# Side-chain swaps in a minibinder against a Lactobacillales HTH merR-type protein

The target is an HTH merR-type domain-containing protein from Lactobacillales.

Target sequence: MEYLIGDVAKKMDINASAIRFYDKKGLLPFVKRDEAGRRKFEQQDMNFLEVIDCLKKSGVPVKDIAHFVRLCMEGDGTLQERYDYLDNEEKDLEQKIADMNDKLAFLRFKKWYYKTSVEAGTEKIHFVPGQNLVAPDTKDKYQAELKKVDDVHDLIDFK

Starting minibinder sequence: MDEFERRAEELMRDMLEVMRSPPEGFEERFRSLRRRFEEFIEFAKKYKGGDKKEREKLTRRVKKRFQLLEKRLENLKEMERS

This is the structural model for those sequences.
């Protein structure tokens, strides 16, 4: 059974404009055209389209998606290369997730800093005595308090 | 699994655990992994068992994971300066 682009967009929940973009970028070499010039998709093409859309939404560059599709078209001889590529992308994404978690941890420390300052009526509770300088052990104090709670929000949120 | 594969996989597993760990104490854990990475690279230069192509492939994977840890450390230091 063959599908037109509108049918595919509805079935896959992918904007037709995104599918046209993928085609313009050469990501759909497997798609054929009918006599009217309309794109015709076969059932197995949905598997390729799903992978392309997933990789694009995950931030994989278009040229790398194009290469991955070419490997798919070459058949089972490229299976290991396809796995190795995805493994590398996973590790890159894990590093980015770690960066985001580091930013979240920093923000949570700042929430604690200002929550405790509000409660005290002054941020000077965190200063080096007699100076307008945040004490260098302030983060260590936060970490010690964090170890005492099961949920960080019990520490950093107002009740 | 031969000795080369075992040591590479153990190191990569520990690198993954450190990558998933909180930022507190990360630099100390990174320094420990850097020493182990350098030891593994020296071991890889001397090791002759098994298939050379597979050893080189595995070594590249170890190097990539270490580079990602280096990137996280750089980003942490940059964030803390701003």
């Amino acid at each position: 059974m063959e599908y037109l682009i509108g049918d595919v967009a509805k079935k896959m929940d992918i904007n037709a404009s995104a599918i046209r973009f993928y085609d313009k970028k050469g990501l759909l070499p497997f798609v054929k055209r009918d006599e009217a010039g309309r794109r015709k998709f076969e059932q197995q093409d949905m598997n390729f389209l799903e992978v392309i859309d997933c990789l694009k939404k995950s931030g994989v560059p278009v040229k790398d998606i194009a290469h991955f599709v070419r490997l798919c078209m070459e058949g089972d001889g490229t299976l290991q290369e396809r796995y190795d590529y995805l493994d590398n992308e996973e590790k890159d994404l894990e590093q980015k997730i770690a960066d985001m978690n580091d930013k979240l941890a920093f923000l949570r420390f700042k929430k604690w800093y200002y929550k405790t300052s509000v409660e005290a009526g002054t941020e000077k509770i965190h200063f080096v005595p007699g100076q307008n300088l945040v004490a260098p052990d302030t983060k260590d104090k936060y970490q010690a308090e964090l170890k005492k709670v099961d949920d960080v929000h019990d520490l950093i949120d107002f009740k | 699994m031969d000795e080369f594969e075992r040591r590479a996989e153990e190191l990569m597993r520990d690198m993954l655990e450190v990558m998933r760990s909180p930022p507190e104490g990360f630099e100390e854990r990174f320094r420990s992994l850097r020493r182990r990475f350098e030891e593994f690279i020296e071991f890889a230069k001397k090791y002759k068992g098994g298939d050379k192509k597979e050893r080189e492939k595995l070594t590249r994977r170890v190097k990539k994971r270490f580079q990602l840890l280096e990137k996280r450390l750089e980003n942490l230091k940059e964030m803390e300066r701003s």

All structures and binding outcomes described here are computed predictions, and none has been measured.

## 1. M19Y

In the binder's first helix, Met19 rests against the target's Gln95 and Ala98, and this mutant replaces it with tyrosine. Predicted affinity is far lower than for the starting design. The mutant cannot be placed reliably on the target, so its contacts are unknown. A rigid ring may not fit where the flexible methionine does. The starting design remains the running best.

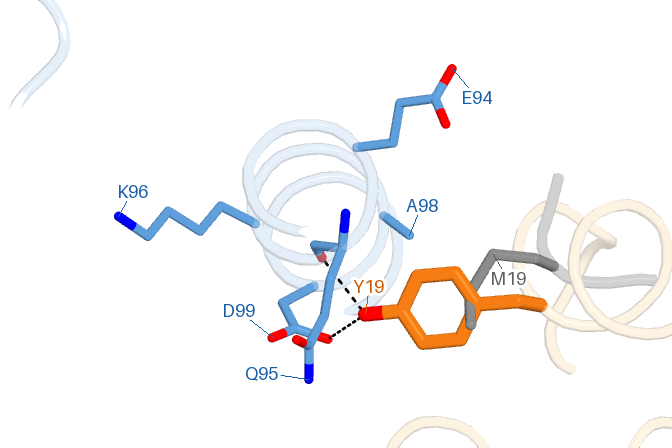
M19Y, with the old side chain in gray, the new one in orange, and target residues including Gln95 and Ala98 in blue. In every panel, a dashed line is a polar contact in that particular model; the description keeps to bonds found in a majority of the models.

## 2. P23F

Pro23, in a loop of the binder, lies against the target's Asp102. Swapping it for phenylalanine is predicted to diminish binding sharply, and no dependable bound arrangement emerges. Proline restricts the backbone and may hold the loop in shape, while a large nonpolar ring is probably a poor neighbour for the aspartate. The swap is dropped.

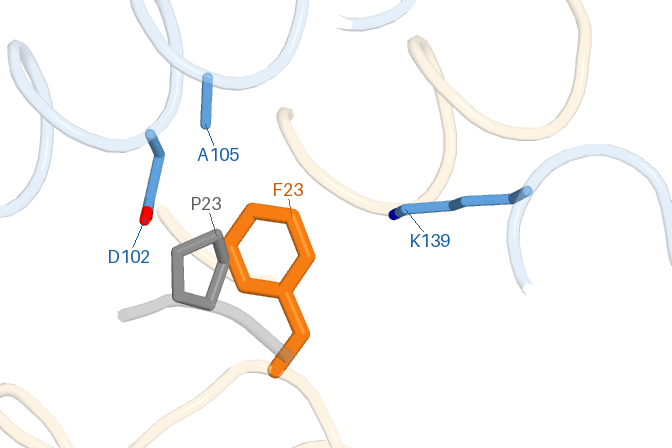
The P23F swap beside target residues Asp102, Ala105 and Lys139.

## 3. R72Y

This mutant puts tyrosine in place of Arg72, which extends from the binder's third helix to touch the target's Ala98 and form a salt bridge with its Asp102. The modelled interaction gets much weaker, leaving the binder's position uncertain. Tyrosine has no positive charge to offer the aspartate, which may explain part of the loss, and its shape is also very different. Arg72 stays.

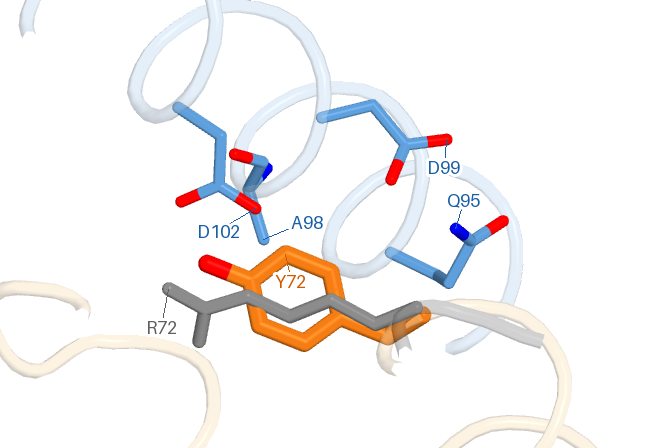
R72Y laid onto the earlier design's pose, with target residues Gln95, Ala98, Asp99 and Asp102.

## 4. L16D

Leu16, in the binder's first helix, only grazes the target's Glu94. With aspartate in its place, predicted affinity is higher. Asp16 settles against the target's Lys91, where a negative charge plausibly suits the lysine better than a hydrocarbon does.

The gain comes even though the binder loses contacts elsewhere: Met19 leaves the target's Ala98, Arg20 gives up a salt bridge to the target's Glu94, and Glu24 loses a hydrogen bond to the target's Gln143. Glu24 also comes near the like-charged target residue Asp140. The L16D mutant becomes the running best.

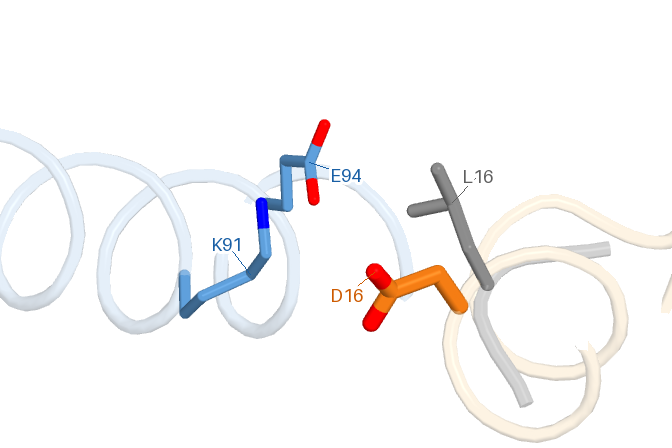
The L16D swap with the target's Lys91 and Glu94.

## 5. M79H

Near the end of the binder's third helix, Met79 lies across the target's Asp102, Lys103 and Phe106. When histidine replaces it, the modelled interaction gets weaker. His79 keeps only the contact with Phe106, although the binder's Arg20 regains its salt bridge to the target's Glu94. A polar ring probably covers this patch less well than a nonpolar chain, and the swap is not kept.

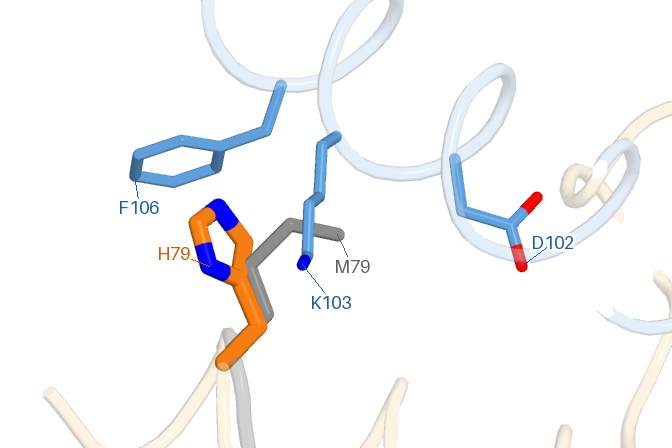
M79H next to target residues Asp102, Lys103 and Phe106.

## 6. L68F

Leu68 sits midway along the binder's third helix, against the target's Lys91 and Gln95. A swap to phenylalanine is predicted to diminish binding greatly, and the mutant has no trustworthy docked structure. Since both side chains are hydrophobic, the likely difficulty is the ring's size and flat shape in a closely packed spot. The running best retains leucine.

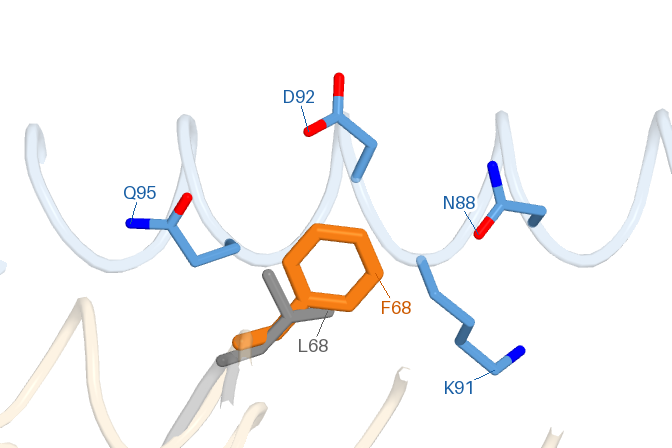
L68F among the target's Asn88, Lys91, Asp92 and Gln95.

## 7. M79L

The binder's Met79, in contact with the target's Asp102, Lys103 and Phe106, now becomes leucine. The modelled interaction gets stronger. Leu79 touches the same residues, and the binder's Glu24 is no longer close to the target's Asp140. The unchanged partners at position 79 do not explain the gain, but leucine may provide similar nonpolar cover with less flexibility to lose on binding. M79L is carried forward with L16D.

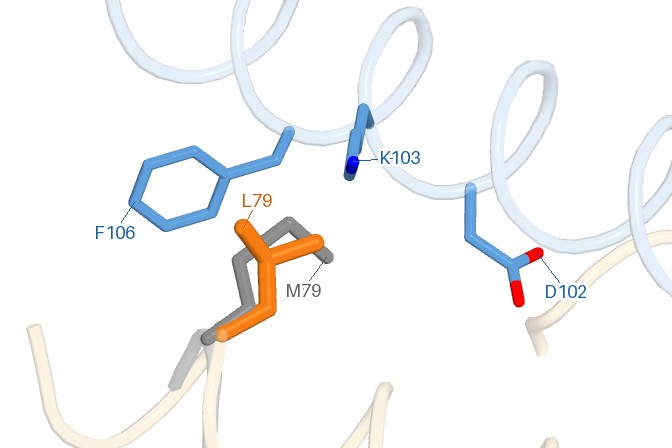
The M79L swap and target residues Asp102, Lys103 and Phe106.

## 8. R72K

Here lysine replaces the binder's Arg72, which contacts the target's Ala98 and pairs with its Asp102. Predicted affinity is far lower than for the running best, and the complex cannot be modelled with confidence. Positive charge alone therefore seems insufficient. Taken with the tyrosine mutant, this suggests that the site depends on arginine's reach and its broad, hydrogen-bonding guanidinium group. Arginine is retained.

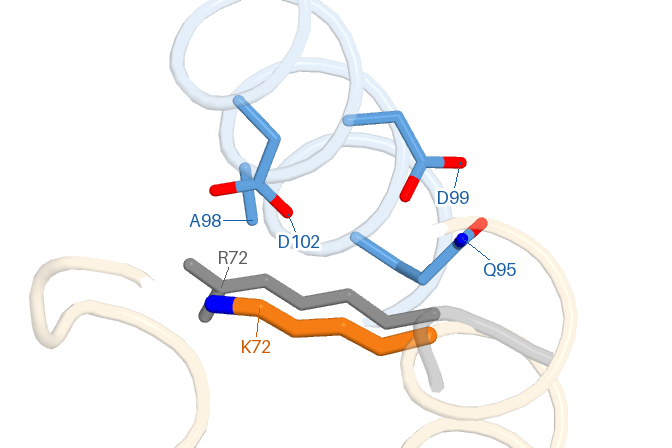
R72K shown with the target's Gln95, Ala98, Asp99 and Asp102.

## 9. R65Y

Arg65, on the binder's third helix, forms a salt bridge with the target's Asp87 but also presses against the target's positively charged Lys91. Swapping it for tyrosine leaves predicted affinity about the same. Tyr65 still touches Lys91, while the binder's Asp16 comes near the like-charged Glu94 of the target. Removing an attraction and a repulsion together may roughly cancel out. The running best keeps Arg65.

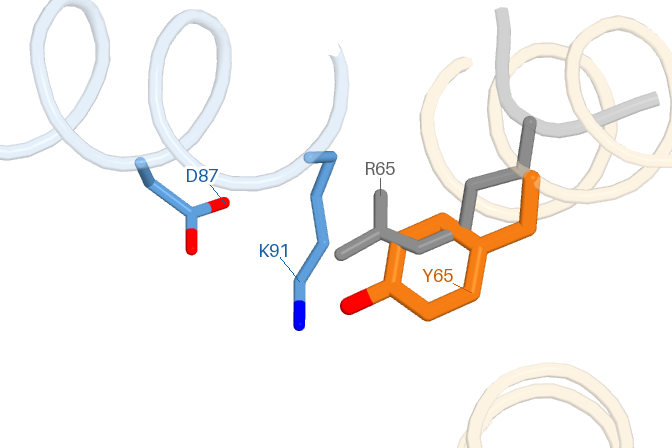
The R65Y swap beside the target's Asp87 and Lys91.

## 10. L76H

This mutant introduces histidine at Leu76, a residue of the binder's third helix that leans on the target's Asp102. The swap is predicted to diminish binding. His76 makes only glancing contact with Asp102 and the target's Lys139, so it appears to give up leucine's packing without gaining a useful polar interaction. Leu76 stays.

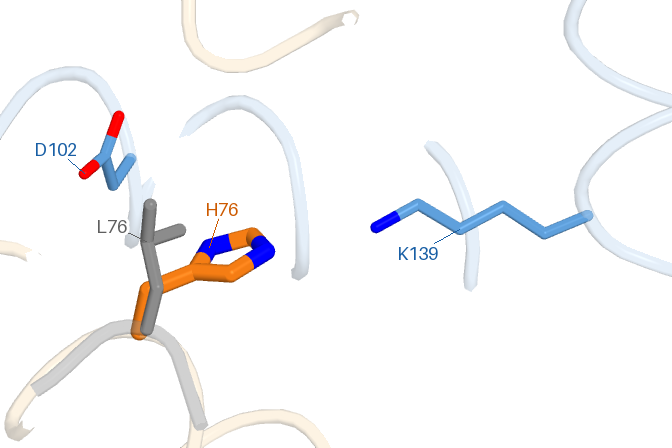
L76H with target residues Asp102 and Lys139.

## 11. E24S

The binder's loop residue Glu24 rests on the target's Gln143. With serine there, the modelled interaction is essentially unchanged. The shorter side chain hardly reaches Gln143, which suggests that this contact contributes little. The swap is not carried forward.

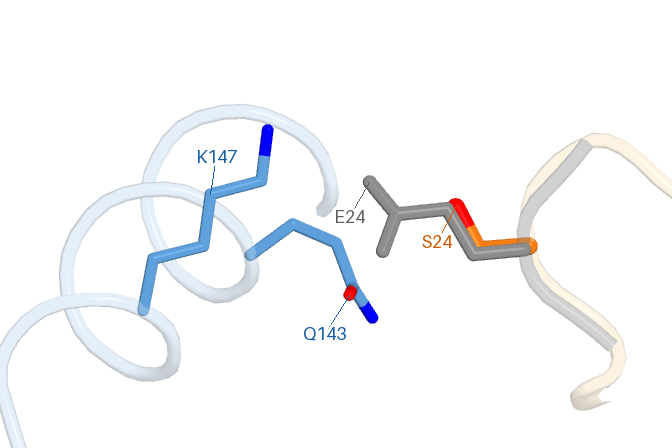
E24S near the target's Gln143 and Lys147.

## 12. K57R

Lys57, early in the binder's third helix, makes a salt bridge with the target's Asp84. Replacing it with arginine is predicted to boost binding. Arg57 preserves the salt bridge and also lies against both Asp84 and the target's Gln80. Its larger, planar end probably adds contact surface while keeping the charges paired. K57R joins L16D and M79L in the running best.

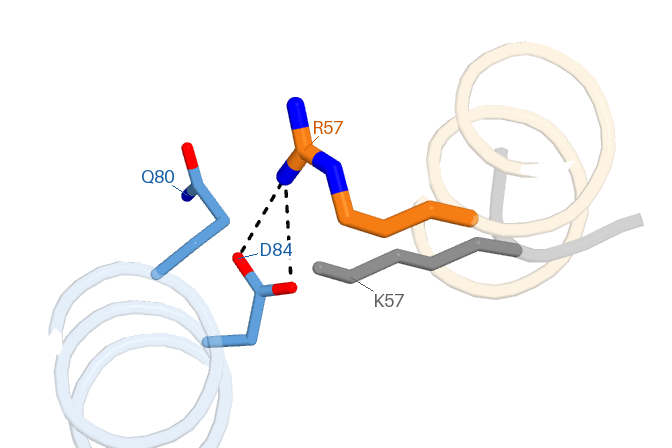
The K57R swap with target residues Gln80 and Asp84.

## 13. M19F

In the running best, the binder's Met19 touches the target's Gln95, and this mutant changes it to phenylalanine. The modelled interaction gets far weaker. Phe19 itself meets the target's Glu94, Gln95 and Ala98, but the binder's Asp16, Pro23 and Asn75 lose their packing against the target's Lys91, Asp102 and Asp99, respectively. The ring seems to make room for itself at the expense of the wider interface, a reading that also fits the tyrosine mutant. Methionine is kept.

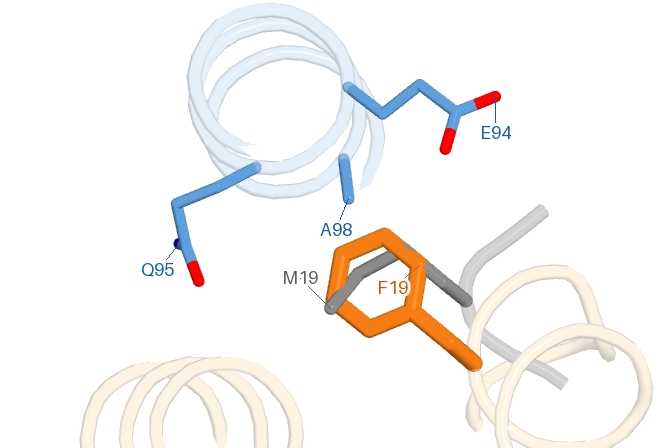
M19F beside the target's Glu94, Gln95 and Ala98.

## 14. D16E

The binder's Asp16 by now both touches the target's Lys91 and forms a salt bridge with it. Lengthening it to glutamate makes no appreciable difference to predicted affinity. Glu16 maintains the same interactions, and the binder's Arg20 is no longer near the like-charged Lys91. Either acid apparently reaches the lysine well enough, and the running best keeps aspartate.

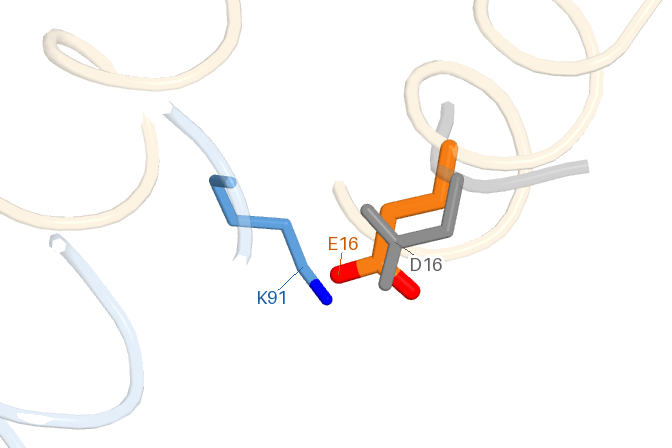
The D16E swap and the target's Lys91.

## 15. D16R

This swap reverses the charge of the binder's Asp16, the salt-bridge partner of the target's Lys91, by making it arginine. Predicted affinity is much lower. Arg16 finds no lasting contact with the target. Elsewhere, the binder's Arg61 comes close to Lys91, and its Arg65 switches salt-bridge partner on the target from Asp87 to Glu94. Since both acids fare well here, the likely cause is the exchange of an attraction to Lys91 for more positive charge in an already basic neighbourhood. The swap is discarded.

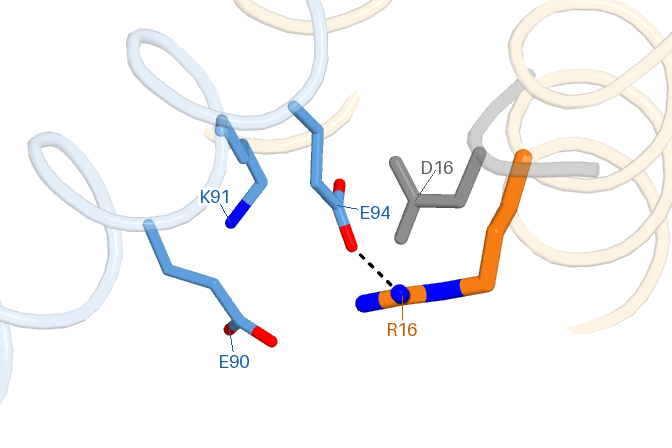
D16R with target residues Glu90, Lys91 and Glu94.

## The best design and what the predictions favor

The best design overall carries L16D, K57R and M79L. Its predicted affinity is far higher than that of the starting design, and its interface is modelled with confidence.

Final sequence: MDEFERRAEELMRDMDEVMRSPPEGFEERFRSLRRRFEEFIEFAKKYKGGDKKERERLTRRVKKRFQLLEKRLENLKELERS

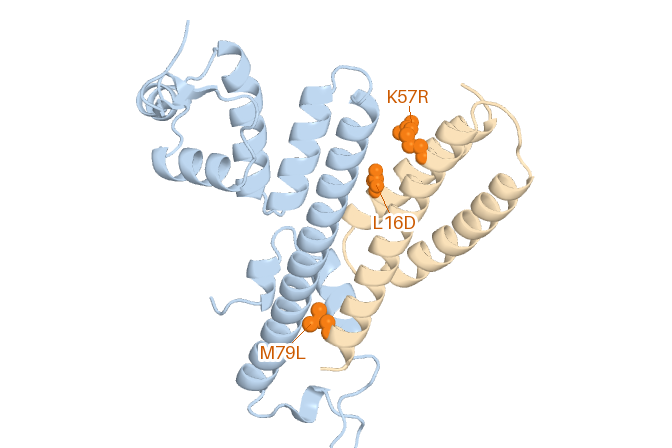
The whole final complex, with the target in pale blue, the binder in pale orange, and the side chains that differ from the start as orange spheres.

The predictions favor a binder whose third helix matches the charges along a helical, largely acidic face of the target. Arg57 pairs with the target's Asp84, Arg61 and Arg65 with its Asp87, Lys64 with its Asp92, and Arg72 with its Asp102. Arginine is preferred to lysine at binder position 57, and strongly so at 72. The target's Lys91 calls for the opposite charge, supplied by either aspartate or glutamate at binder position 16. The binder's Asn75 hydrogen-bonds to the target's Asp99 and its Glu80 pairs with the target's Lys139, though these positions, like 61 and 64, are untested.

Among these polar contacts, the predictions favor nonpolar, nonaromatic binder side chains: methionine at 19, proline at 23, and leucine at 68, 76 and 79. Positions 24 and 65 are more tolerant, accepting serine and tyrosine, respectively. The swaps to avoid, on predicted binding, are aromatic rings at 19, 23, 68 or 72, lysine at 72, histidine at 76 or 79, and a positive charge at 16.